Scientist: The binder covers a patch of strands and neighboring loops on a VOC domain-containing protein from Alphaproteobacteria, where hydrophobic and aromatic side chains lie beside charged ones.

The target's sequence is: MPWFEIYVEDMKRARKFYEGLLGVELNLEDMPGGEMEMYLFPGEMSLPRAAGALIKHPMRKPNEQGHLLYFSVPDCATTAEWAAEAGVPVFVEKQSIGEHGFIAIIGDSEGNAVGLHSWV

The starting 70-residue minibinder is: SNVIVIEIDKDGEPKPHYYFKENLSEKKKKEHRKLGERLAKEYRKYRKEYKEYYKKYPDDRLLFIFTLPN

Modelled complex:
């Protein structure tokens, strides 16, 4: 089962972005030792699709060159418009992928690239 | 963008699908198809788990999406 990690510089900013983008609530994962911060994406996004978290760790930084994660959304054009109004770039506007629906690619608040997928 | 979609069928078998831009060279198409086959092979390792998923959610369609350079 794939596990994804999104590295962030500012956890409060990143949580606000992803909670708004996806319409979800991220949950604090208790990390003994206190060296890193972790917030989990909700369980509906878990097995067998993927499970993942926002992670703030001093040795791991955001980048646009990492693997591109695709989040399922109701309409990737509407979600990309929200993202543009939130001040992040839209790298690829809604594009058809035939019978598999539509994609878009945006930046996040931290400088990562993020994929969006919708059936409409 | 050039895109590979790996769709998991109801038997848990990963099937690659390709969506290439008009001007992508035949050399690049061949490279991307080879990548699609390698990705499908990796997802086949989880075939049993995908079949169990479809028992719970028979109307879902599991997609894994990869964006590729020109």
């Amino acid at each position: 089962m794939p596990w994804f990690e999104i590295y962030v510089e500012d956890m409060k900013r990143a949580r606000k972005f992803y909670e708004g983008l996806l319409g979800v609530e991220l949950n604090l994962e208790d990390m003994p030792g206190g060296e890193m911060e972790m917030y989990l994406f909700p369980g509906e996004m878990s097995l067998p699709r993927a499970a993942g978290a926002l992670i703030k760790h001093p040795m791991r930084k955001p980048n646009e060159q990492g693997h591109l994660l695709y989040f399922s959304v109701p309409d990737c054009a509407t979600t990309a418009e929200w993202a543009a109004e939130a001040g992040v770039p839209v790298f690829v506007e809604k594009q058809s992928i035939g019978e598999h629906g539509f994609i878009a690619i945006i930046g996040d608040s931290e400088g990562n690239a993020v994929g969006l997928h919708s059936w409409v | 963008s050039n895109v590979i979609v790996i769709e998991i069928d109801k038997d848990g078998e990963p099937k690659p699908h390709y969506y290439f831009k008009e001007n992508l060279s035949e050399k690049k198409k061949k490279e991307h198809r080879k990548l699609g086959e390698r990705l499908a092979k990796e997802y086949r390792k989880y075939r049993k788990e995908y079949k169990e998923y479809y028992k719970k959610y028979p109307d879902d369609r599991l997609l894994f999406i990869f964006t590729l350079p020109n």

Colleague: Every structure and binding effect we discuss is computed, not measured. Mutations are in the binder, and each round is compared with the parent, the best design so far.

Scientist: The first round combines H17F and Y54K. Strand residue His17 lies against the target's His100, while helix residue Tyr54 has no lasting contact. What happens?

Colleague: The modelled interaction gets stronger, and both mutations are kept. Phe17 still meets His100, perhaps as a better packing partner, and Lys54 makes no stable contact. The binder's Tyr46 gains target Met1 and Pro2, while its Tyr50 leaves Pro48. Neither mutation can take sole credit.

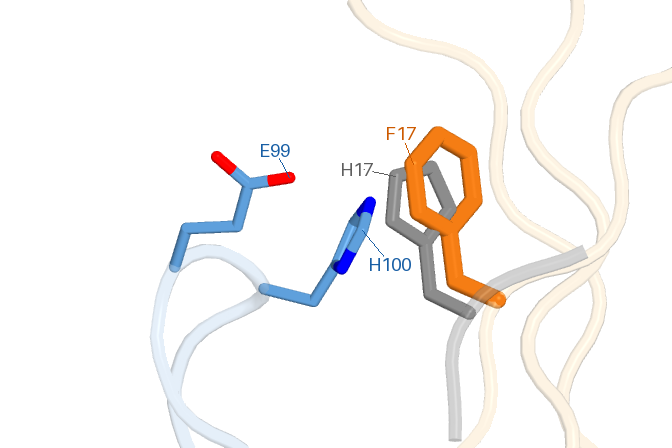
H17F near target Glu99 and His100, with the old side chain gray, the new one orange and target residues blue. Dashes in these pictures mark polar contacts in a single prediction; the text counts only contacts that most of the models share.

Scientist: What about E49D, D60N and I65V? Glu49 grazes target Met1, Asp60 forms a salt bridge with target Arg49, and strand residue Ile65 rests on target Tyr70, Ile103 and His117.

Colleague: They come out far behind in the prediction. Asp49 and Asn60 hold no contacts, and Val65 reaches only Tyr70. Losing a charge pair and shortening a hydrophobic side chain could both contribute.

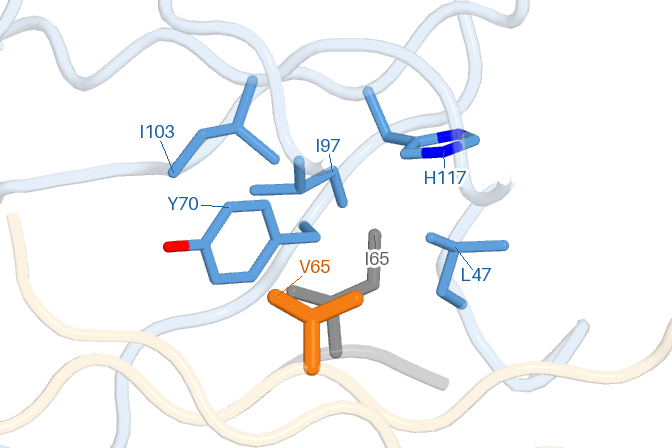
I65V with target Tyr70, Ile103 and His117.

Scientist: And L63F? Leu63, in the third strand, touches target His100, His117 and Trp119.

Colleague: It is expected to enhance affinity and joins the parent. Phe63 keeps all three partners and adds target Leu47, so the larger ring probably fills this aromatic site better. The binder's Tyr53 also engages target Arg49, although Tyr46 loses its contacts.

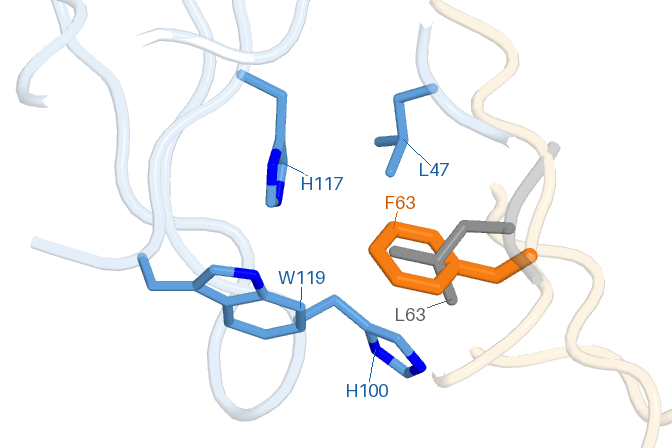
L63F among target Leu47, His100, His117 and Trp119, with the old binder laid onto the new pose.

Scientist: Next come A40L and D60E. Helix residue Ala40 has no regular target partner, and loop residue Asp60 pairs with target Arg49.

Colleague: The predicted effect is negative. Glu60 preserves the salt bridge and Leu40 stays off the target, so the contacts don't explain it.

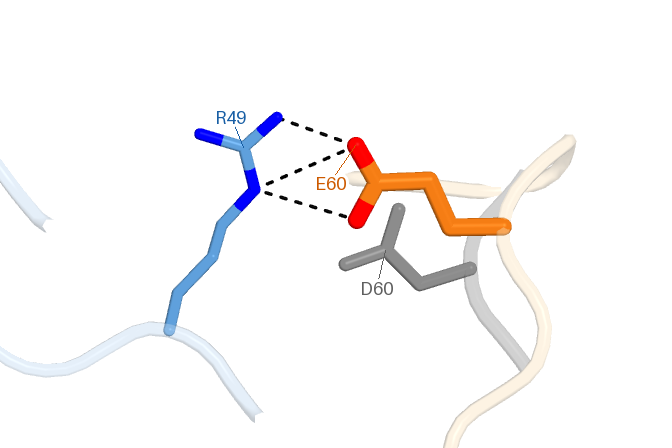
D60E beside target Arg49.

Scientist: How do V5T, F17N and R61V fare? Val5 and Phe17 lie against target His100. Loop residue Arg61 hydrogen-bonds to it and to the target's Glu99 backbone, and pairs with Glu99's charge.

Colleague: The modelled interaction gets much weaker, with no reliable placement of the binder. Disturbing three partners of His100 together may be too much.

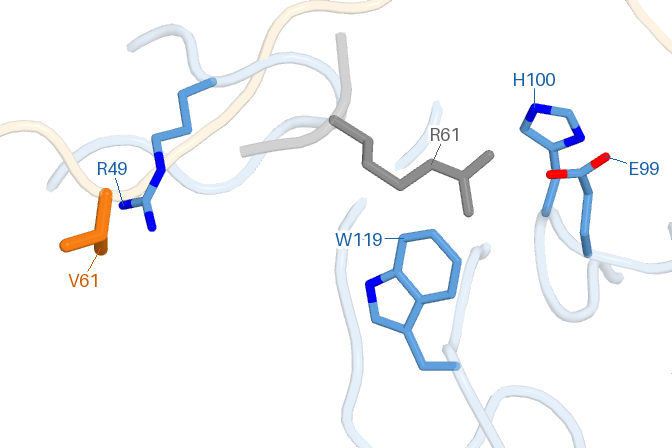
R61V near target Glu99 and His100, with the variant laid onto the parent's pose.

Scientist: Consider V3I, F17K and Y57F. On the target, Val3 touches Ile97, Phe17 touches His100, and Tyr57 hydrogen-bonds to Glu44 while resting on Arg49.

Colleague: Predicted affinity is essentially unchanged, so the parent stays. Ile3 adds target Ile103, Lys17 adds a salt bridge to Glu99, and Phe57 keeps its packing without the hydrogen bond. Gains and losses may cancel.

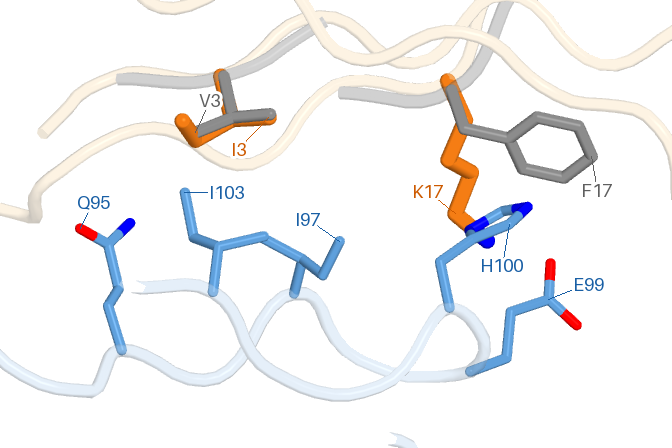
V3I and F17K near target Ile97, Glu99, His100 and Ile103.

Scientist: What of Y19F with R61N? Strand residue Tyr19 covers target Ile97 and Gly98, hydrogen-bonding to the Ile97 backbone and His100. Arg61 holds target Glu99 and His100.

Colleague: The pair is computed to be strongly unfavorable, and the pose becomes uncertain. Phenylalanine lacks the hydroxyl and asparagine lacks the charge, so two polar anchors are probably undermined together.

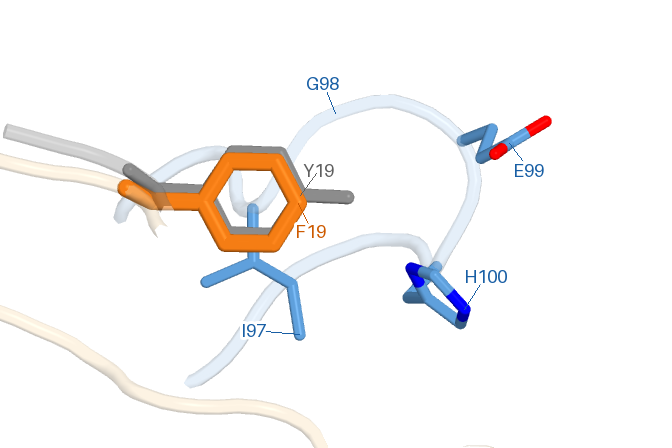
Y19F beside target Ile97, Gly98 and His100.

Scientist: And L68P? Leu68, in the third strand, has no persistent target contact.

Colleague: It falls far behind in the prediction, leaving no dependable pose. Proline lacks a backbone amide hydrogen and restricts the chain, so it may distort a strand that carries much of the interface.

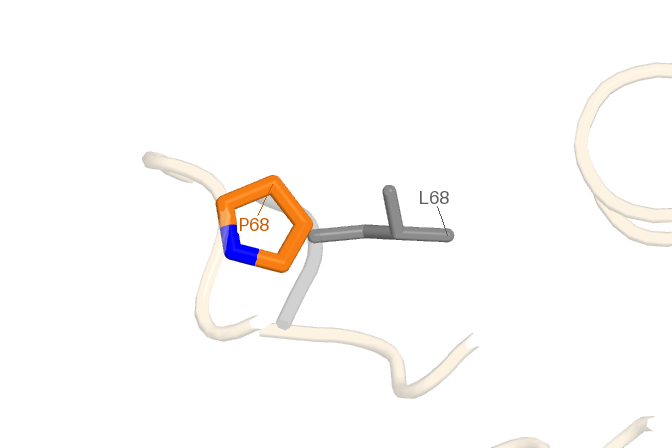
L68P, with the variant laid onto the parent's pose and no target residue close enough to draw.

Scientist: Another round brings S1H, D60T and F64W. Ser1 makes a backbone hydrogen bond to target Gln95, Asp60 pairs with target Arg49, and Phe64 sits on target Pro48.

Colleague: These are expected to reduce affinity sharply. His1 keeps the bond and adds target Val92, and Trp64 stays on Pro48, but Thr60 only packs against Arg49. The binder's Lys56 also loses its salt bridge to target Glu44. The missing charge pairs may matter most.

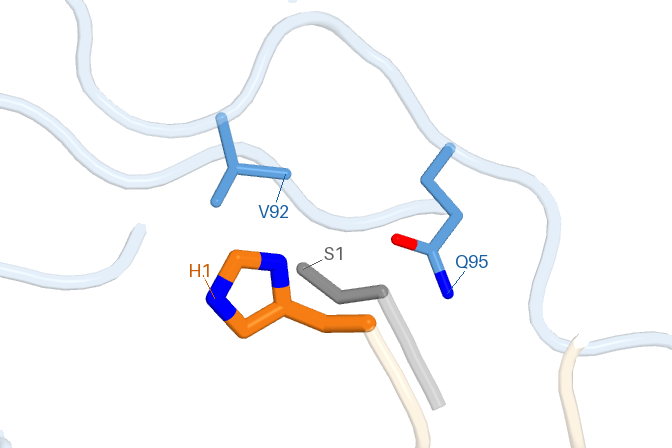
S1H with target Val92 and Gln95.

Scientist: What about D60E with F63T? Asp60 pairs with target Arg49, and Phe63 touches target Leu47, His100, His117 and Trp119.

Colleague: The modelled interaction gets weaker. Thr63 retains only Trp119, and Glu60 drifts from Arg49. Threonine is probably too small for this site.

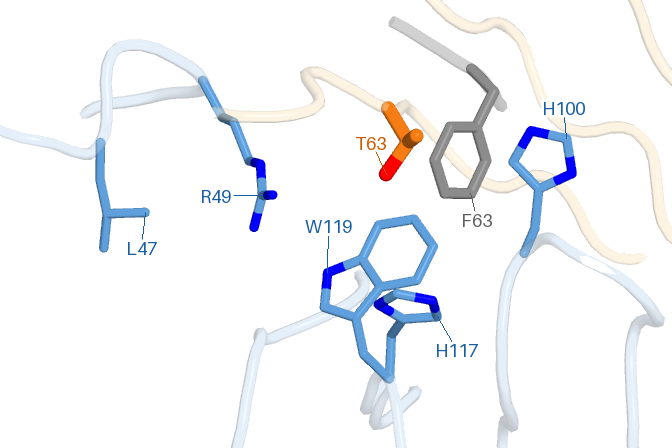
F63T among target Leu47, His100, His117 and Trp119.

Scientist: And D60E alone, replacing that same partner of target Arg49?

Colleague: It comes out level in the prediction, and the parent stands. Glu60 keeps the salt bridge, so either acid seems to serve. That points to A40L and F63T as the likelier costs in their rounds.

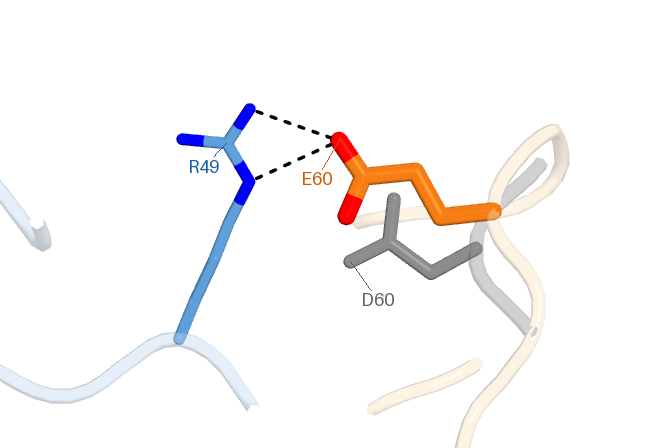
D60E next to target Arg49.

Scientist: Now take K56E and D60A. Helix residue Lys56 forms a salt bridge with target Glu44, as Asp60 does with target Arg49.

Colleague: The predicted effect is strongly negative. Neither replacement holds on to the target, and the binder's Tyr57 loses its hydrogen bond to Glu44. Alanine cannot pair with arginine, and Glu56 probably repels Glu44.

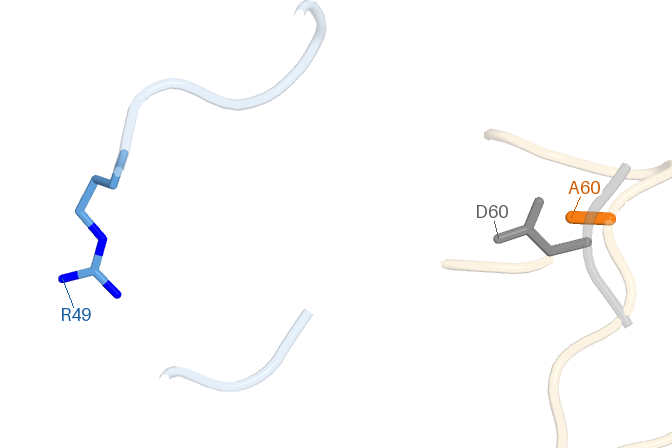
D60A beside target Arg49.

Scientist: How about Y57E and F64Y? Loop residue Tyr57 contacts target Glu44 and Arg49, and Phe64 rests on target Pro48.

Colleague: They are computed to be highly unfavorable, with no trustworthy pose. An acid near Glu44 or a hydroxyl in a nonpolar contact could be responsible.

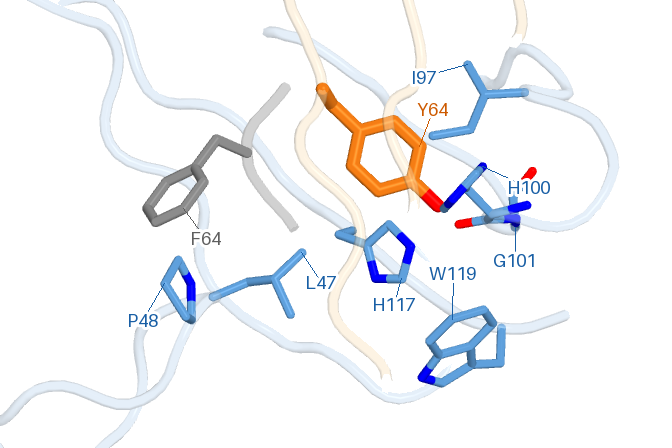
F64Y near target Leu47 and Pro48, with the variant laid onto the parent's pose.

Scientist: Then there are E7D, D60E and F63H. Strand residue Glu7 hydrogen-bonds to target His100, close to the like-charged Glu99. Asp60 pairs with target Arg49, and Phe63 fills the site by target His117.

Colleague: The modelled interaction gets far weaker. Asp7 touches His100 without the hydrogen bond, His63 misses His117, and Glu60 keeps its bridge. Since D60E alone is neutral, the shorter acid or the smaller, more polar ring is the likelier cause.

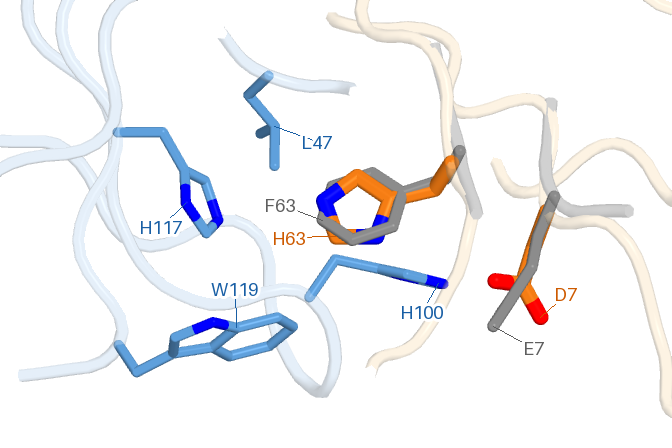
F63H and E7D with target Leu47, His100, His117 and Trp119.

Scientist: What do V3A, L35Y and T67N do? Val3 touches target Ile97, helix residue Leu35 has no lasting contact, and strand residue Thr67 lies on target Ile105.

Colleague: They come out ahead in the prediction, and all enter the parent. Asn67 keeps Ile105 and hydrogen-bonds to target Tyr70, Ala3 only brushes Ile97, and Tyr35 stays off the target. The binder's Tyr53 and Phe64 gain target Met1. The hydrogen bond may help, but no mutation is isolated.

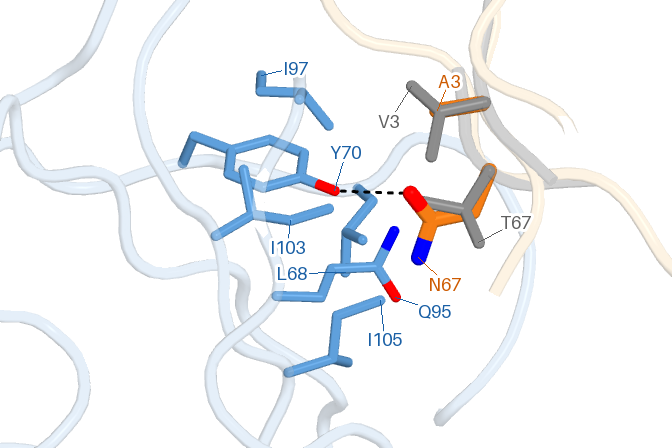
T67N and V3A near target Tyr70, Ile97 and Ile105.

Scientist: And Y19M with K56E? Tyr19 hydrogen-bonds to target Ile97 and His100, and Lys56 pairs with target Glu44.

Colleague: They are expected to reduce affinity greatly. Met19 packs against target Ile97 and Gly98 but forms neither hydrogen bond, and Glu56 loses the salt bridge. Packing alone apparently cannot replace those polar links.

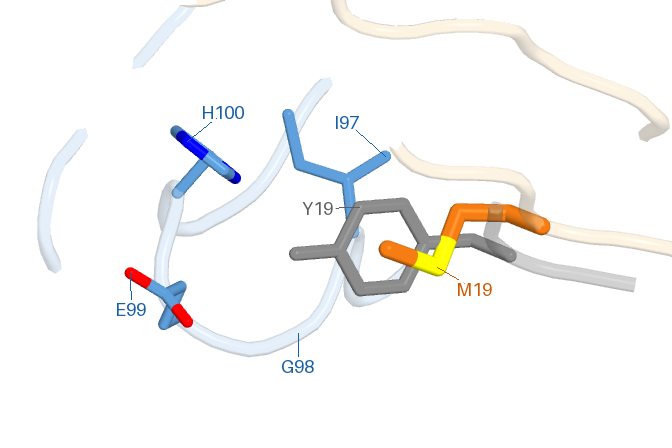
Y19M beside target Ile97, Gly98 and His100.

Scientist: Which design is best overall?

Colleague: The one carrying V3A, H17F, L35Y, Y54K, L63F and T67N. It is far ahead of the start in the prediction, with a confidently modelled interface.

Its sequence is: SNAIVIEIDKDGEPKPFYYFKENLSEKKKKEHRKYGERLAKEYRKYRKEYKEYKKKYPDDRLFFIFNLPN

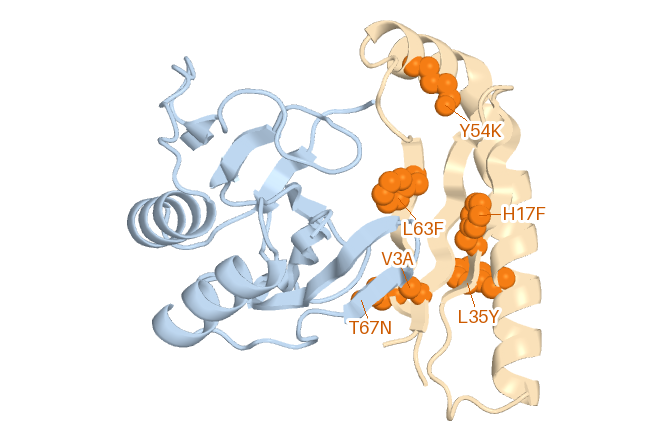
The final complex, with the target pale blue, the binder pale orange and side chains that differ from the start as orange spheres.

Scientist: So what does this target want from a binder?

Colleague: The predictions most directly favor phenylalanine at binder position 63, amid target Leu47, His100, His117 and Trp119. Mostly from combined mutations, they also favor hydrophobic Phe64 on target Pro48 and Ile65 on target Tyr70 and Ile103, with Asn67 bonding to Tyr70. Around target His100, they favor Val5 and Phe17 for packing, and Glu7 and Tyr19 for hydrogen bonds.

Among charges, they favor Lys56 opposite target Glu44, either acid at 60 opposite target Arg49, and Arg61 opposite target Glu99. They argue against removing or reversing those charges, losing the hydroxyl at 19, small or polar residues at 63, and proline at 68 in the binding strand.